The target is a pimeloyl-ACP methyl ester carboxylesterase from Bacillota, possibly a single domain of it. Its site combines glutamate-rich helices with a neighbouring loop and a strand bearing hydrophobic side chains.

Target sequence: MSGGGTSSPVLDFKSLYSLLSDDYKIVVVEKFGYGFSDVVDKERSIDSILEDSRTALTKAGVVGPYVLCPHSMSGIEALYWKQKYPEEVEAIIGLDMAVPEAYEDYKINIPMLKISQFAARVGITRILPGISESEAIKNGTLSDLDKELYRAIFYEKTATTTMLNEVSAIKENAKIVHNNGVPQFPMLLFVSNGIGTGWEEKLWIEYQSSYIENVENVKFINLDFPHYVHDYEYRKISEEIKAFLTKIHNSNKSIW

The binder is a 123-residue nanobody, and both chains are numbered sequentially, without an antibody numbering scheme.

Starting sequence: EVQLVESGGGLVQPGGSLTLSCAASGFIFENSLMAWYRQAPGKKRELVAYILPIGITDYMDSVKGRFTISRDNAKNSVYLQMNSLRAEDTAVYYCAKVNLRRRRSGNEDGTYWGQGTLVTVSS

Modelled complex:
């Protein structure tokens, strides 16, 4: 599950999920306005986002329960999924995921978002040097063909109307998820050094630390890398994911 | 119930070293922000250092490079190694379990305190 501004979720996560695909069924959800999915001008309430994802999985014949792997802003969506349909979510593996408190005092610069959207739609972003060089392109394991495809998708899918509608709704969505409380279930949370999040580095880490304070079944791992940790530490993350999932499934077998 | 028990305080000469210990119980220690505060006679209690669950630390300016906070999650313990001690470090030192959200808003509500251990730096 990708956060806001990740124009190609399938390519952005490829360095990580390529190390997991032999052992697990991998599903990458591309929301409206992302990757190869359509751009739509519709409400992005937390319920609408959740139902879009559930509908996509149902149509693909993917049956739960799921292990959700959110990055950044999609942590809010994953937590809400667990809160509303707790039987559908077995665990969360957070890739530097946001928690609801991070958005409580968040200031949305709507005029700047509109300027960025205009620049992307008229092609001004194509003249800016290096603007299409994502962390997945710089630091991941993408082939030259995949890198070129990601650059192409970036120019088409940057600052889509759907993305802007999601950013505009994030404070209200996070407030709903905050008010529902912290769910108790297995979590593996990777935390960046806070660089590239849009928050002060220490403050970003503090929000996530506060969120899990009373969660019994959490593993919390700091990675001294920027926000897209899965594009730097995909090997370490894959190893920790495998160990975590083995432990959960062995515990479930012991109960049976 | 949250319990915090400090030890290791005492009298030490200027330039000396001391290690404070805090044994914790009654909460999920490995998930908690732990801190050391101090209170000198006639002064307000002040934050000395804190340590996040993942081991990231911060210090007040006057102790940077002299003091080291650490934690041992297997022993439910937090430590303050104090080196190059000065007379102005004389205080009662408190172990604390801190509510991060309330601390960020300048509120100490939801903070749990130990009994304190006296550190005296005197020639």
């Amino acid at each position: 599950m990708s956060g806001g501004g990740t124009s190609s979720p399938v390519l952005d996560f490829k360095s990580l999920y390529s190390l997991l695909s032999d052992d697990y069924k991998i599903v990458v959800v591309e929301k409206f306005g992302y990757g190869f999915s359509d751009v739509v001008d519709k409400e992005r309430s937390i319920d609408s986002i959740l139902e879009d994802s559930r509908t996509a999985l149902t149509k693909a014949g993917v049956v739960g329960p799921y292990v959700l792997c959110p990055h950044s802003m999609s942590g809010i969506e994953a937590l809400y999924w667990k809160q509303k349909y707790p039987e559908e979510v077995e665990a969360i593996i957070g890739l530097d995921m946001a928690v609801p408190e991070a958005y409580e005092d968040y200031k949305i610069n709507i005029p700047m978002l509109k300027i960025s959207q205009f620049a992307a739609r008229v092609g001004i972003t194509r003249i800016l040097p290096g603007i299409s060089e994502s962390e997945a392109i710089k630091n991941g394991t993408l082939s030259d063909l995949d890198k070129e495809l990601y650059r192409a998708i970036f120019y088409e899918k940057t600052a889509t109307t759907t993305m802007l509608n999601e950013v505009s709704a994030i404070k209200e969505n996070a407030k709903i998820v905050h008010n529902n409380g912290v769910p108790q279930f297995p979590m593996l949370l990777f935390v960046s050094n806070g660089i590239g999040t849009g928050w002060e580095e220490k403050l970003w880490i503090e929000y996530q630390s506060s969120y899990i304070e009373n969660v019994e079944n959490v593993k919390f791992i700091n990675l001294d890398f920027p926000h897209y940790v899965h594009d730097y530490e995909y090997r370490k993350i894959s190893e920790e994911i495998k160990a975590f999932l083995t432990k959960i499934h062995n515990s479930n077998k012991s109960i049976w | 119930e949250v319990q915090l028990v400090e030890s290791g305080g005492g009298l030490v000469q200027p330039g000396g070293s001391l290690t404070l210990s805090c044994a914790a119980s009654g909460f999920i220690f490995e998930n908690s922000l732990m801190a050391w505060y101090r209170q000198a006679p006639g002064k307000k209690r002040e934050l000395v250092a804190y340590i996040l669950p993942i081991g990231i630390t911060d210090y007040m300016d006057s102790v940077k490079g002299r003091f080291t906070i650490s934690r041992d999650n297997a022993k439910n313990s937090v430590y303050l190694q104090m080196n190059s001690l000065r007379a102005e470090d004389t205080a009662v030192y408190y172990c604390a379990k801190v509510n991060l959200r309330r601390r960020r808003s300048g509120n100490e509500d939801g903070t749990y305190w130990g009994q304190g251990t006296l550190v005296t730096v005197s020639s």

Every structure and binding change here is a computational prediction, not an experimental observation.

At the start, the binder's CDR1 loop meets target residues Ile212 to Glu216. CDR2 lies against target Lys202, Ile205 and Phe220, among others, and CDR3 forms salt bridges with target Glu101, Glu104, Glu206 and Glu213. Each mutant is made from and compared with the current lead, initially this design.

What happens when L52F and V98W are made together?

Prediction: The mutant comes out about level, and the current lead stays. In CDR2, Phe52 keeps leucine's contacts with target Ile205 and Glu206 and adds Lys202, while CDR3 position 98 only grazes target Glu213 either way. Changes elsewhere may offset each other: binder Arg104 gains a salt bridge to target Glu104, but binder Tyr50 loses its hydrogen bond to target Glu206.

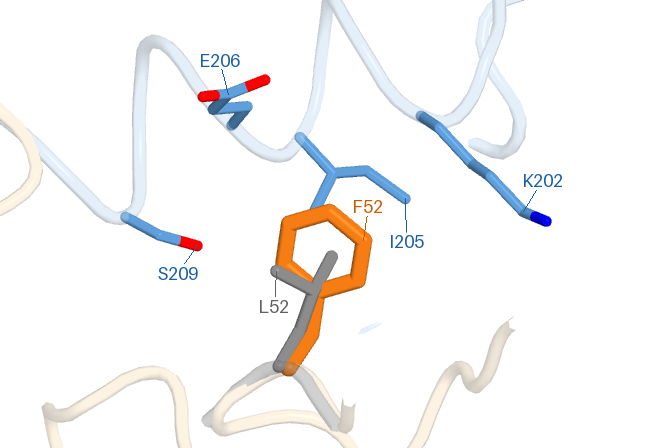
L52F is shown with the old side chain gray, the new one orange, and target Lys202, Ile205, Glu206 and Ser209 blue. These views use one predicted model apiece and draw its polar contacts as dashes; some don't hold up in repeat predictions, and the text doesn't count them.

How does Y50W in CDR2 fare?

Prediction: It is expected to hurt and is dropped. Tyr50 hydrogen-bonds to target Glu206, whereas the model cannot place the tryptophan mutant with confidence. The larger ring, which lacks a hydroxyl, may fit poorly here.

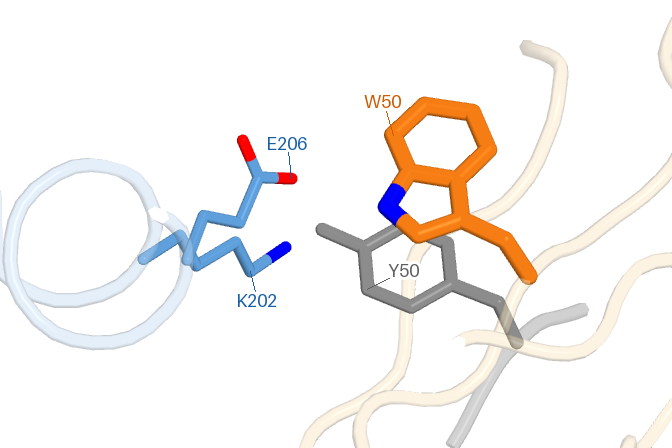
Y50W is shown beside target Lys202 and Glu206.

What does R104K do in CDR3?

Prediction: The mutant is less likely to bind, by the model, and is set aside. Binder Arg104 bridges to target Glu101 and Glu206 while resting against Leu203 and Tyr207. Lysine yields no reliable structure, but the outcome suggests that positive charge alone cannot replace arginine's reach and broad guanidinium group.

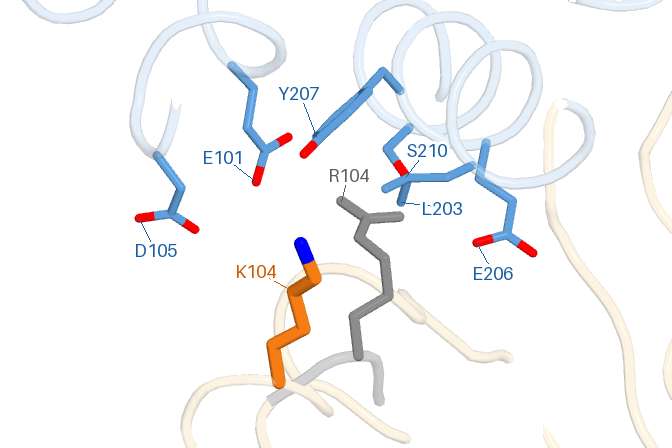
R104K appears with target Glu101, Asp105, Leu203, Glu206, Tyr207 and Ser210.

How does the charge reversal E30R in CDR1 compare?

Prediction: It comes out ahead and becomes the current lead. Glu30 has no lasting contact with the target, while Arg30 hydrogen-bonds to the backbone of target Glu216. A positive charge probably also suits this acidic surface better.

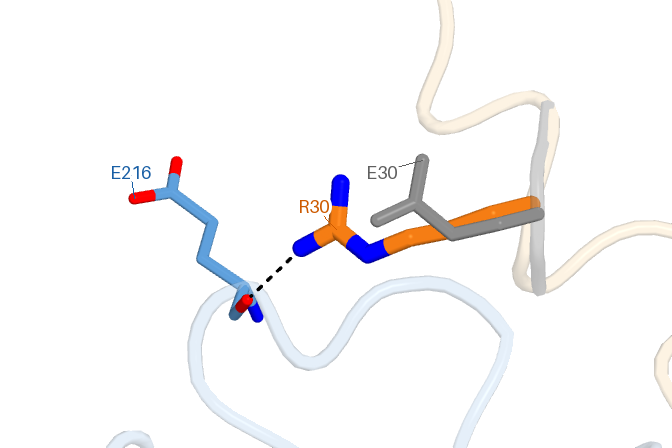
E30R is shown beside target Glu216.

What follows from pairing I54F with L100P?

Prediction: This mutant is expected to be a stronger binder and takes over as the current lead. In CDR2, Ile54 touches target Phe220 and Asn222, and Phe54 extends that to Val191 and Ile205. In CDR3, Pro100 keeps leucine's contact with target Ser210 but loses Glu206. The ring may cover the hydrophobic patch better and proline may stiffen the loop, but neither substitution can be credited alone.

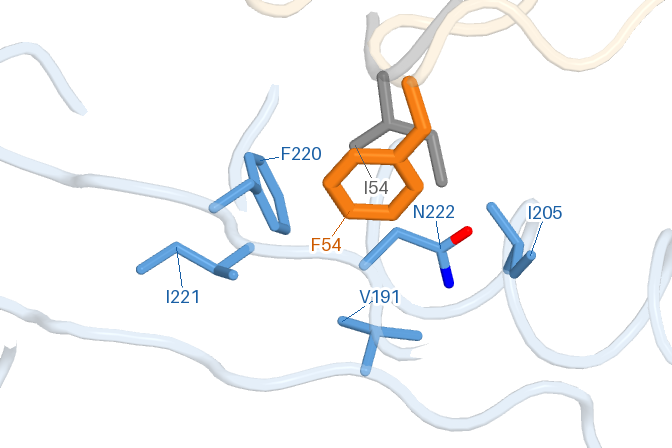
I54F appears with target Val191, Ile205, Phe220, Ile221 and Asn222.

What is the combined effect of S32K, F54I and I56Y?

Prediction: The mutant falls far behind and is discarded. In the current lead, Ser32 only brushes target Glu213, Phe54 covers the hydrophobic patch, and Ile56 rests on target Lys202 and Ile205. With no dependable structure for the mutant, the loss cannot be traced to one substitution.

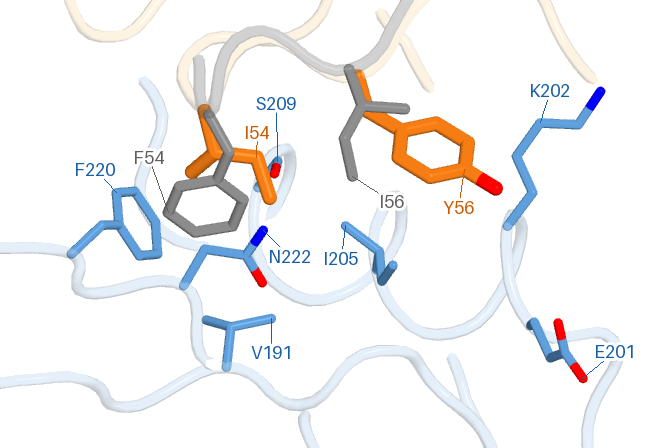
F54I and I56Y are shown with target residues including Val191, Lys202, Ile205 and Phe220.

How does F54W compare with the current lead?

Prediction: A much weaker binder is expected, so Phe54 stays. Tryptophan retains target Ile205, Phe220 and Asn222 but trades Val191 for Ser209, and binder Asp58 stops packing against target Lys202. The double ring may be too bulky to sit as phenylalanine does.

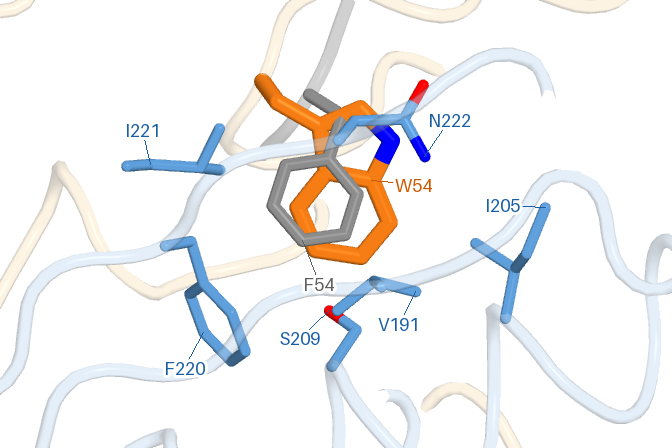
F54W appears with target Val191, Ile205, Ser209, Phe220, Ile221 and Asn222.

What happens with R104M?

Prediction: It is expected to hurt greatly and is not kept. Methionine still touches target Leu203, but arginine's salt bridges to target Glu101 and Glu206 disappear, along with the Tyr207 contact. A long, uncharged side chain seems a poor match for these carboxylates.

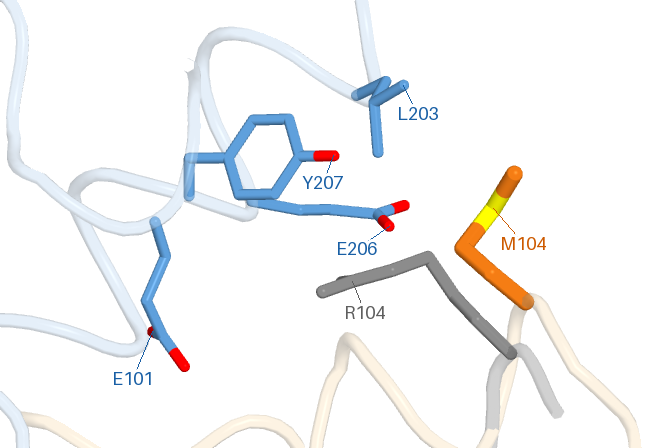
R104M is shown among target Glu101, Leu203, Glu206 and Tyr207.

How do N31I and P100Q fare together?

Prediction: The pair comes out behind, leaving the current lead in place. In CDR1, Ile31 adds contact with target Phe220 but cannot make asparagine's hydrogen bonds to the backbone of target Ile212 and Val215. Binder Ile28 and Arg30 also lose their hold on that target loop. Gln100 adds a hydrogen bond to target Ser209. The CDR1 losses may outweigh the gains, though removing proline could also matter.

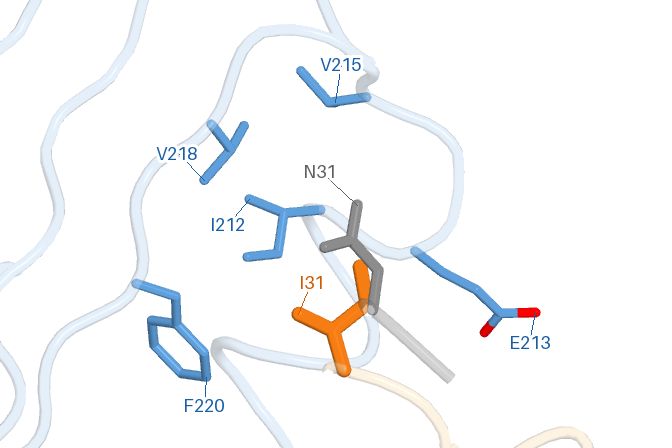
N31I appears with target Ile212, Glu213, Val215, Val218 and Phe220.

What is the effect of R104T?

Prediction: By the model, this mutant is far less likely to bind, and Arg104 stays. The short threonine keeps none of arginine's contacts, and a new salt bridge from binder Arg101 to target Glu101 does not compensate. Together with lysine and methionine, it suggests that this position needs arginine's combination of length, charge and shape.

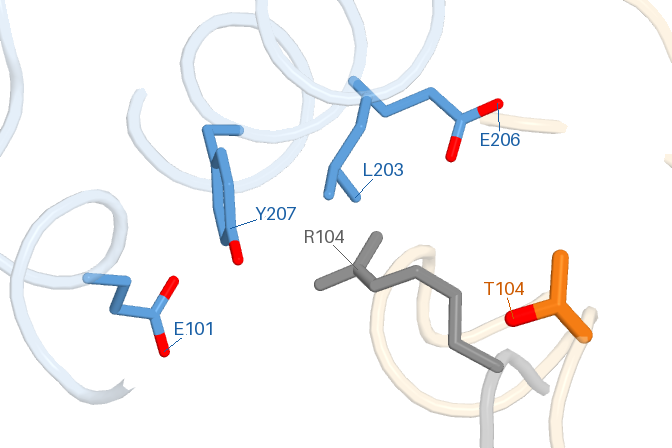
R104T is shown among target Glu101, Leu203, Glu206 and Tyr207.

Where does F54L leave the design?

Prediction: Expected binding is about unchanged, and the current lead keeps Phe54. Leucine holds target Phe220 and Asn222 but gives up Val191 and Ile205. Those extra contacts therefore seem dispensable, and losing Val191 is unlikely to explain the tryptophan result by itself.

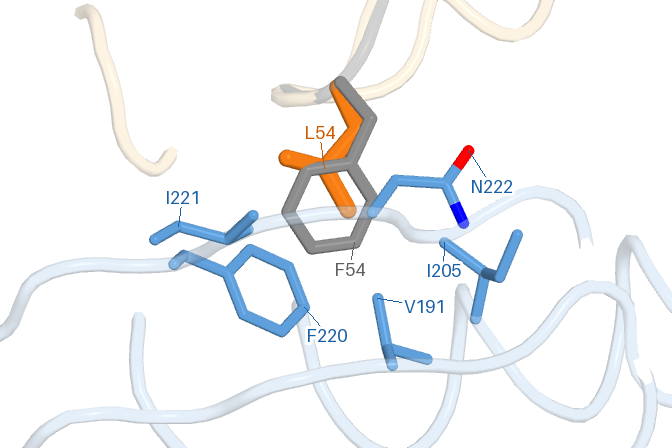
F54L appears with target Val191, Ile205, Phe220, Ile221 and Asn222.

What comes of combining S32G, P100N and R101D?

Prediction: The mutant is expected to be a far weaker binder and is dropped. In the current lead, binder Arg101 lies against target Glu101 and pairs with Glu104, while binder Pro100 touches target Ser210. Aspartate could repel those glutamates, and glycine and asparagine could loosen their loops. These remain guesses, since the substitutions come together and the mutant's placement is uncertain.

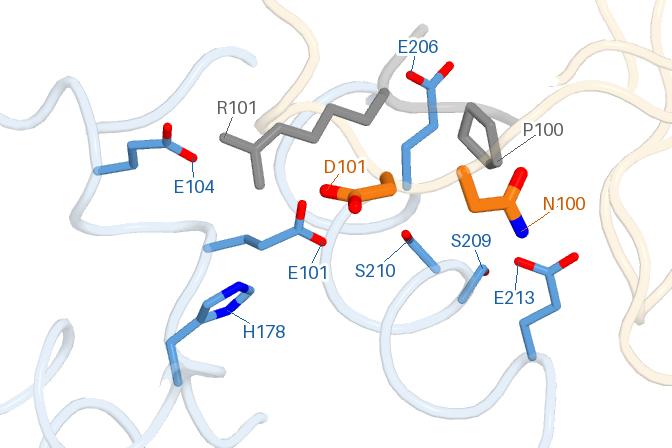
P100N and R101D are shown with target residues including Glu101, Glu104, Glu206 and Ser210.

How does the design respond to P53I, R102S and S105R?

Prediction: The model finds it more likely to bind, and all three enter the current lead. In CDR2, Pro53 touches only target Ser209, whereas Ile53 also reaches the hydrophobic Ile205 and Phe220. In CDR3, Arg105 forms salt bridges with target Glu104 and Asp105, where serine had no stable partner. Binder position 102 has no lasting contact before or after. Added packing and charge pairing are both plausible contributors, but neither is tested alone.

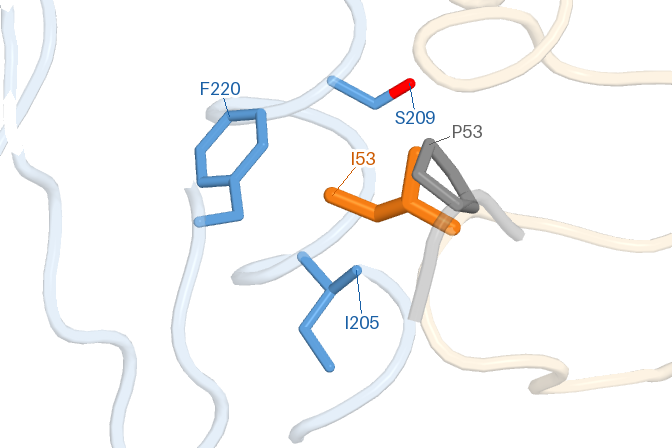
P53I appears beside target Ile205, Ser209 and Phe220.

What does N31R do?

Prediction: It comes out far behind, so Asn31 remains. Arginine keeps the hydrogen bonds to the backbone of target Ile212 and Val215 and even adds Val218. However, the bond to target Ser209 goes, as do binder Ile28's contacts with target Asn214 and Glu216 and binder Arg30's bond to Glu216. The same neighbours let go in the Ile31 mutant, suggesting that the compact, polar asparagine helps seat CDR1.

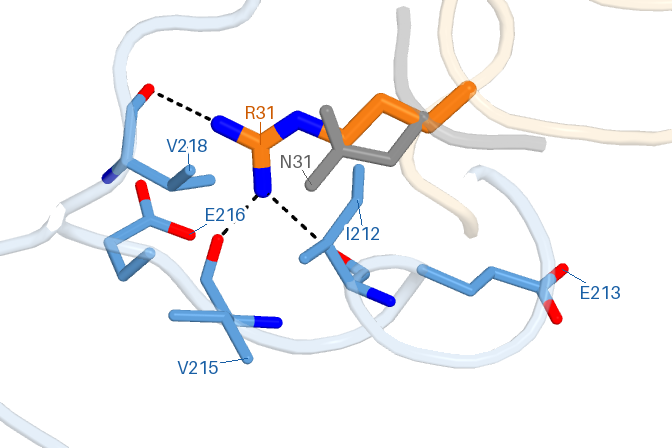
N31R is shown with target Ile212, Glu213, Val215, Glu216 and Val218.

How does L33T in CDR1 fare?

Prediction: It is expected to help and joins the current lead. Leucine and threonine both merely graze target Ser209. Elsewhere, binder Pro100 shifts from target Ser210 to Glu206, binder Asn31 loses its backbone bond to target Ser209, and binder Arg104 leaves target Tyr207. These contacts do not explain the gain.

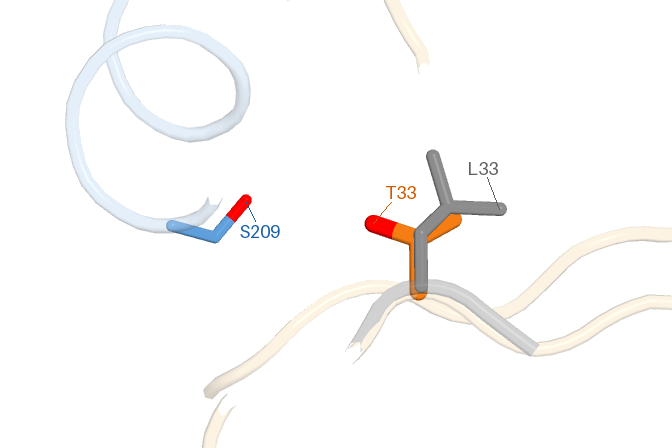
L33T appears beside target Ser209.

What happens when L52I accompanies T111V?

Prediction: The mutant is about as likely to bind, by the model, and is not adopted. Ile52 keeps target Ile205 and Glu206 but loses Lys202, and CDR3 position 111 has no stable contact either way. Binder Thr33 and Tyr50 gain hydrogen bonds to target Ser209 and Glu206 respectively, while binder Asn31 loses packing against target Ile212. The changes may roughly cancel.

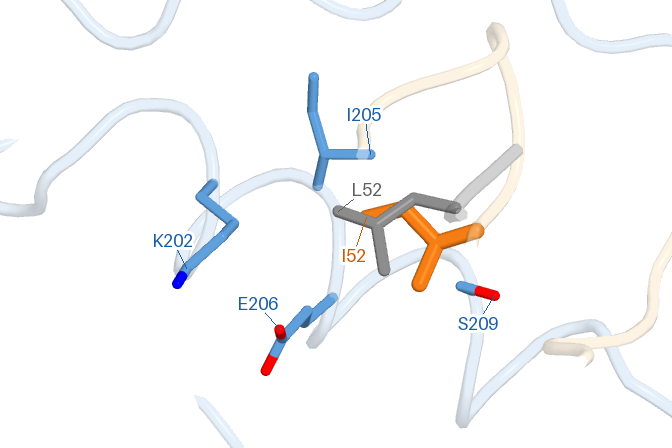
L52I is shown with target Lys202, Ile205, Glu206 and Ser209.

The best design overall carries E30R, L33T, P53I, I54F, L100P, R102S and S105R. It comes out far ahead of the start in the prediction, with moderate confidence in its modelled interface.

Final sequence: EVQLVESGGGLVQPGGSLTLSCAASGFIFRNSTMAWYRQAPGKKRELVAYILIFGITDYMDSVKGRFTISRDNAKNSVYLQMNSLRAEDTAVYYCAKVNPRSRRRGNEDGTYWGQGTLVTVSS

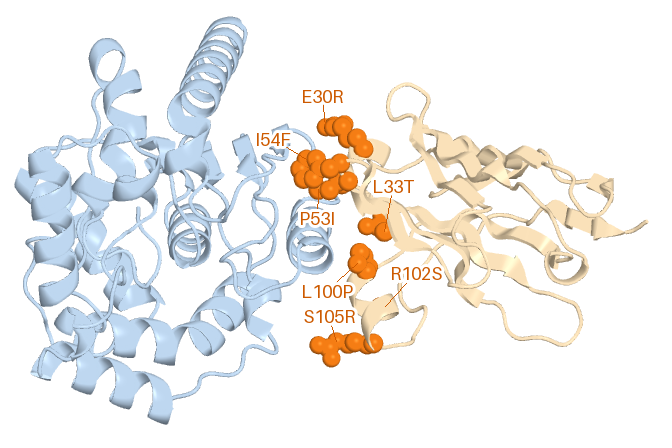
The whole final complex shows the target in pale blue, the binder in pale orange, and side chains that differ from the start as orange spheres.

Against this target, the predictions favor a positively charged CDR3 facing the acidic surface. Binder Lys97, Arg101, Arg103, Arg104 and Arg105 all form salt bridges, and the evidence is clearest for arginine at 104. In CDR2, they favor hydrophobic side chains over target Ile205 and Phe220: isoleucine at binder position 53 and phenylalanine or leucine at 54, with apparent latitude at 52. In CDR1, they favor Arg30 and Asn31 hydrogen-bonding to the target backbone, Ile28 packed alongside, and threonine at 33, for unclear reasons.

The predictions argue against tryptophan at binder positions 50 or 54, against replacing Arg104 or Asn31 and, less certainly, against an acidic residue at 101. A new contact is not enough to make a substitution favorable, especially when its neighbours lose theirs.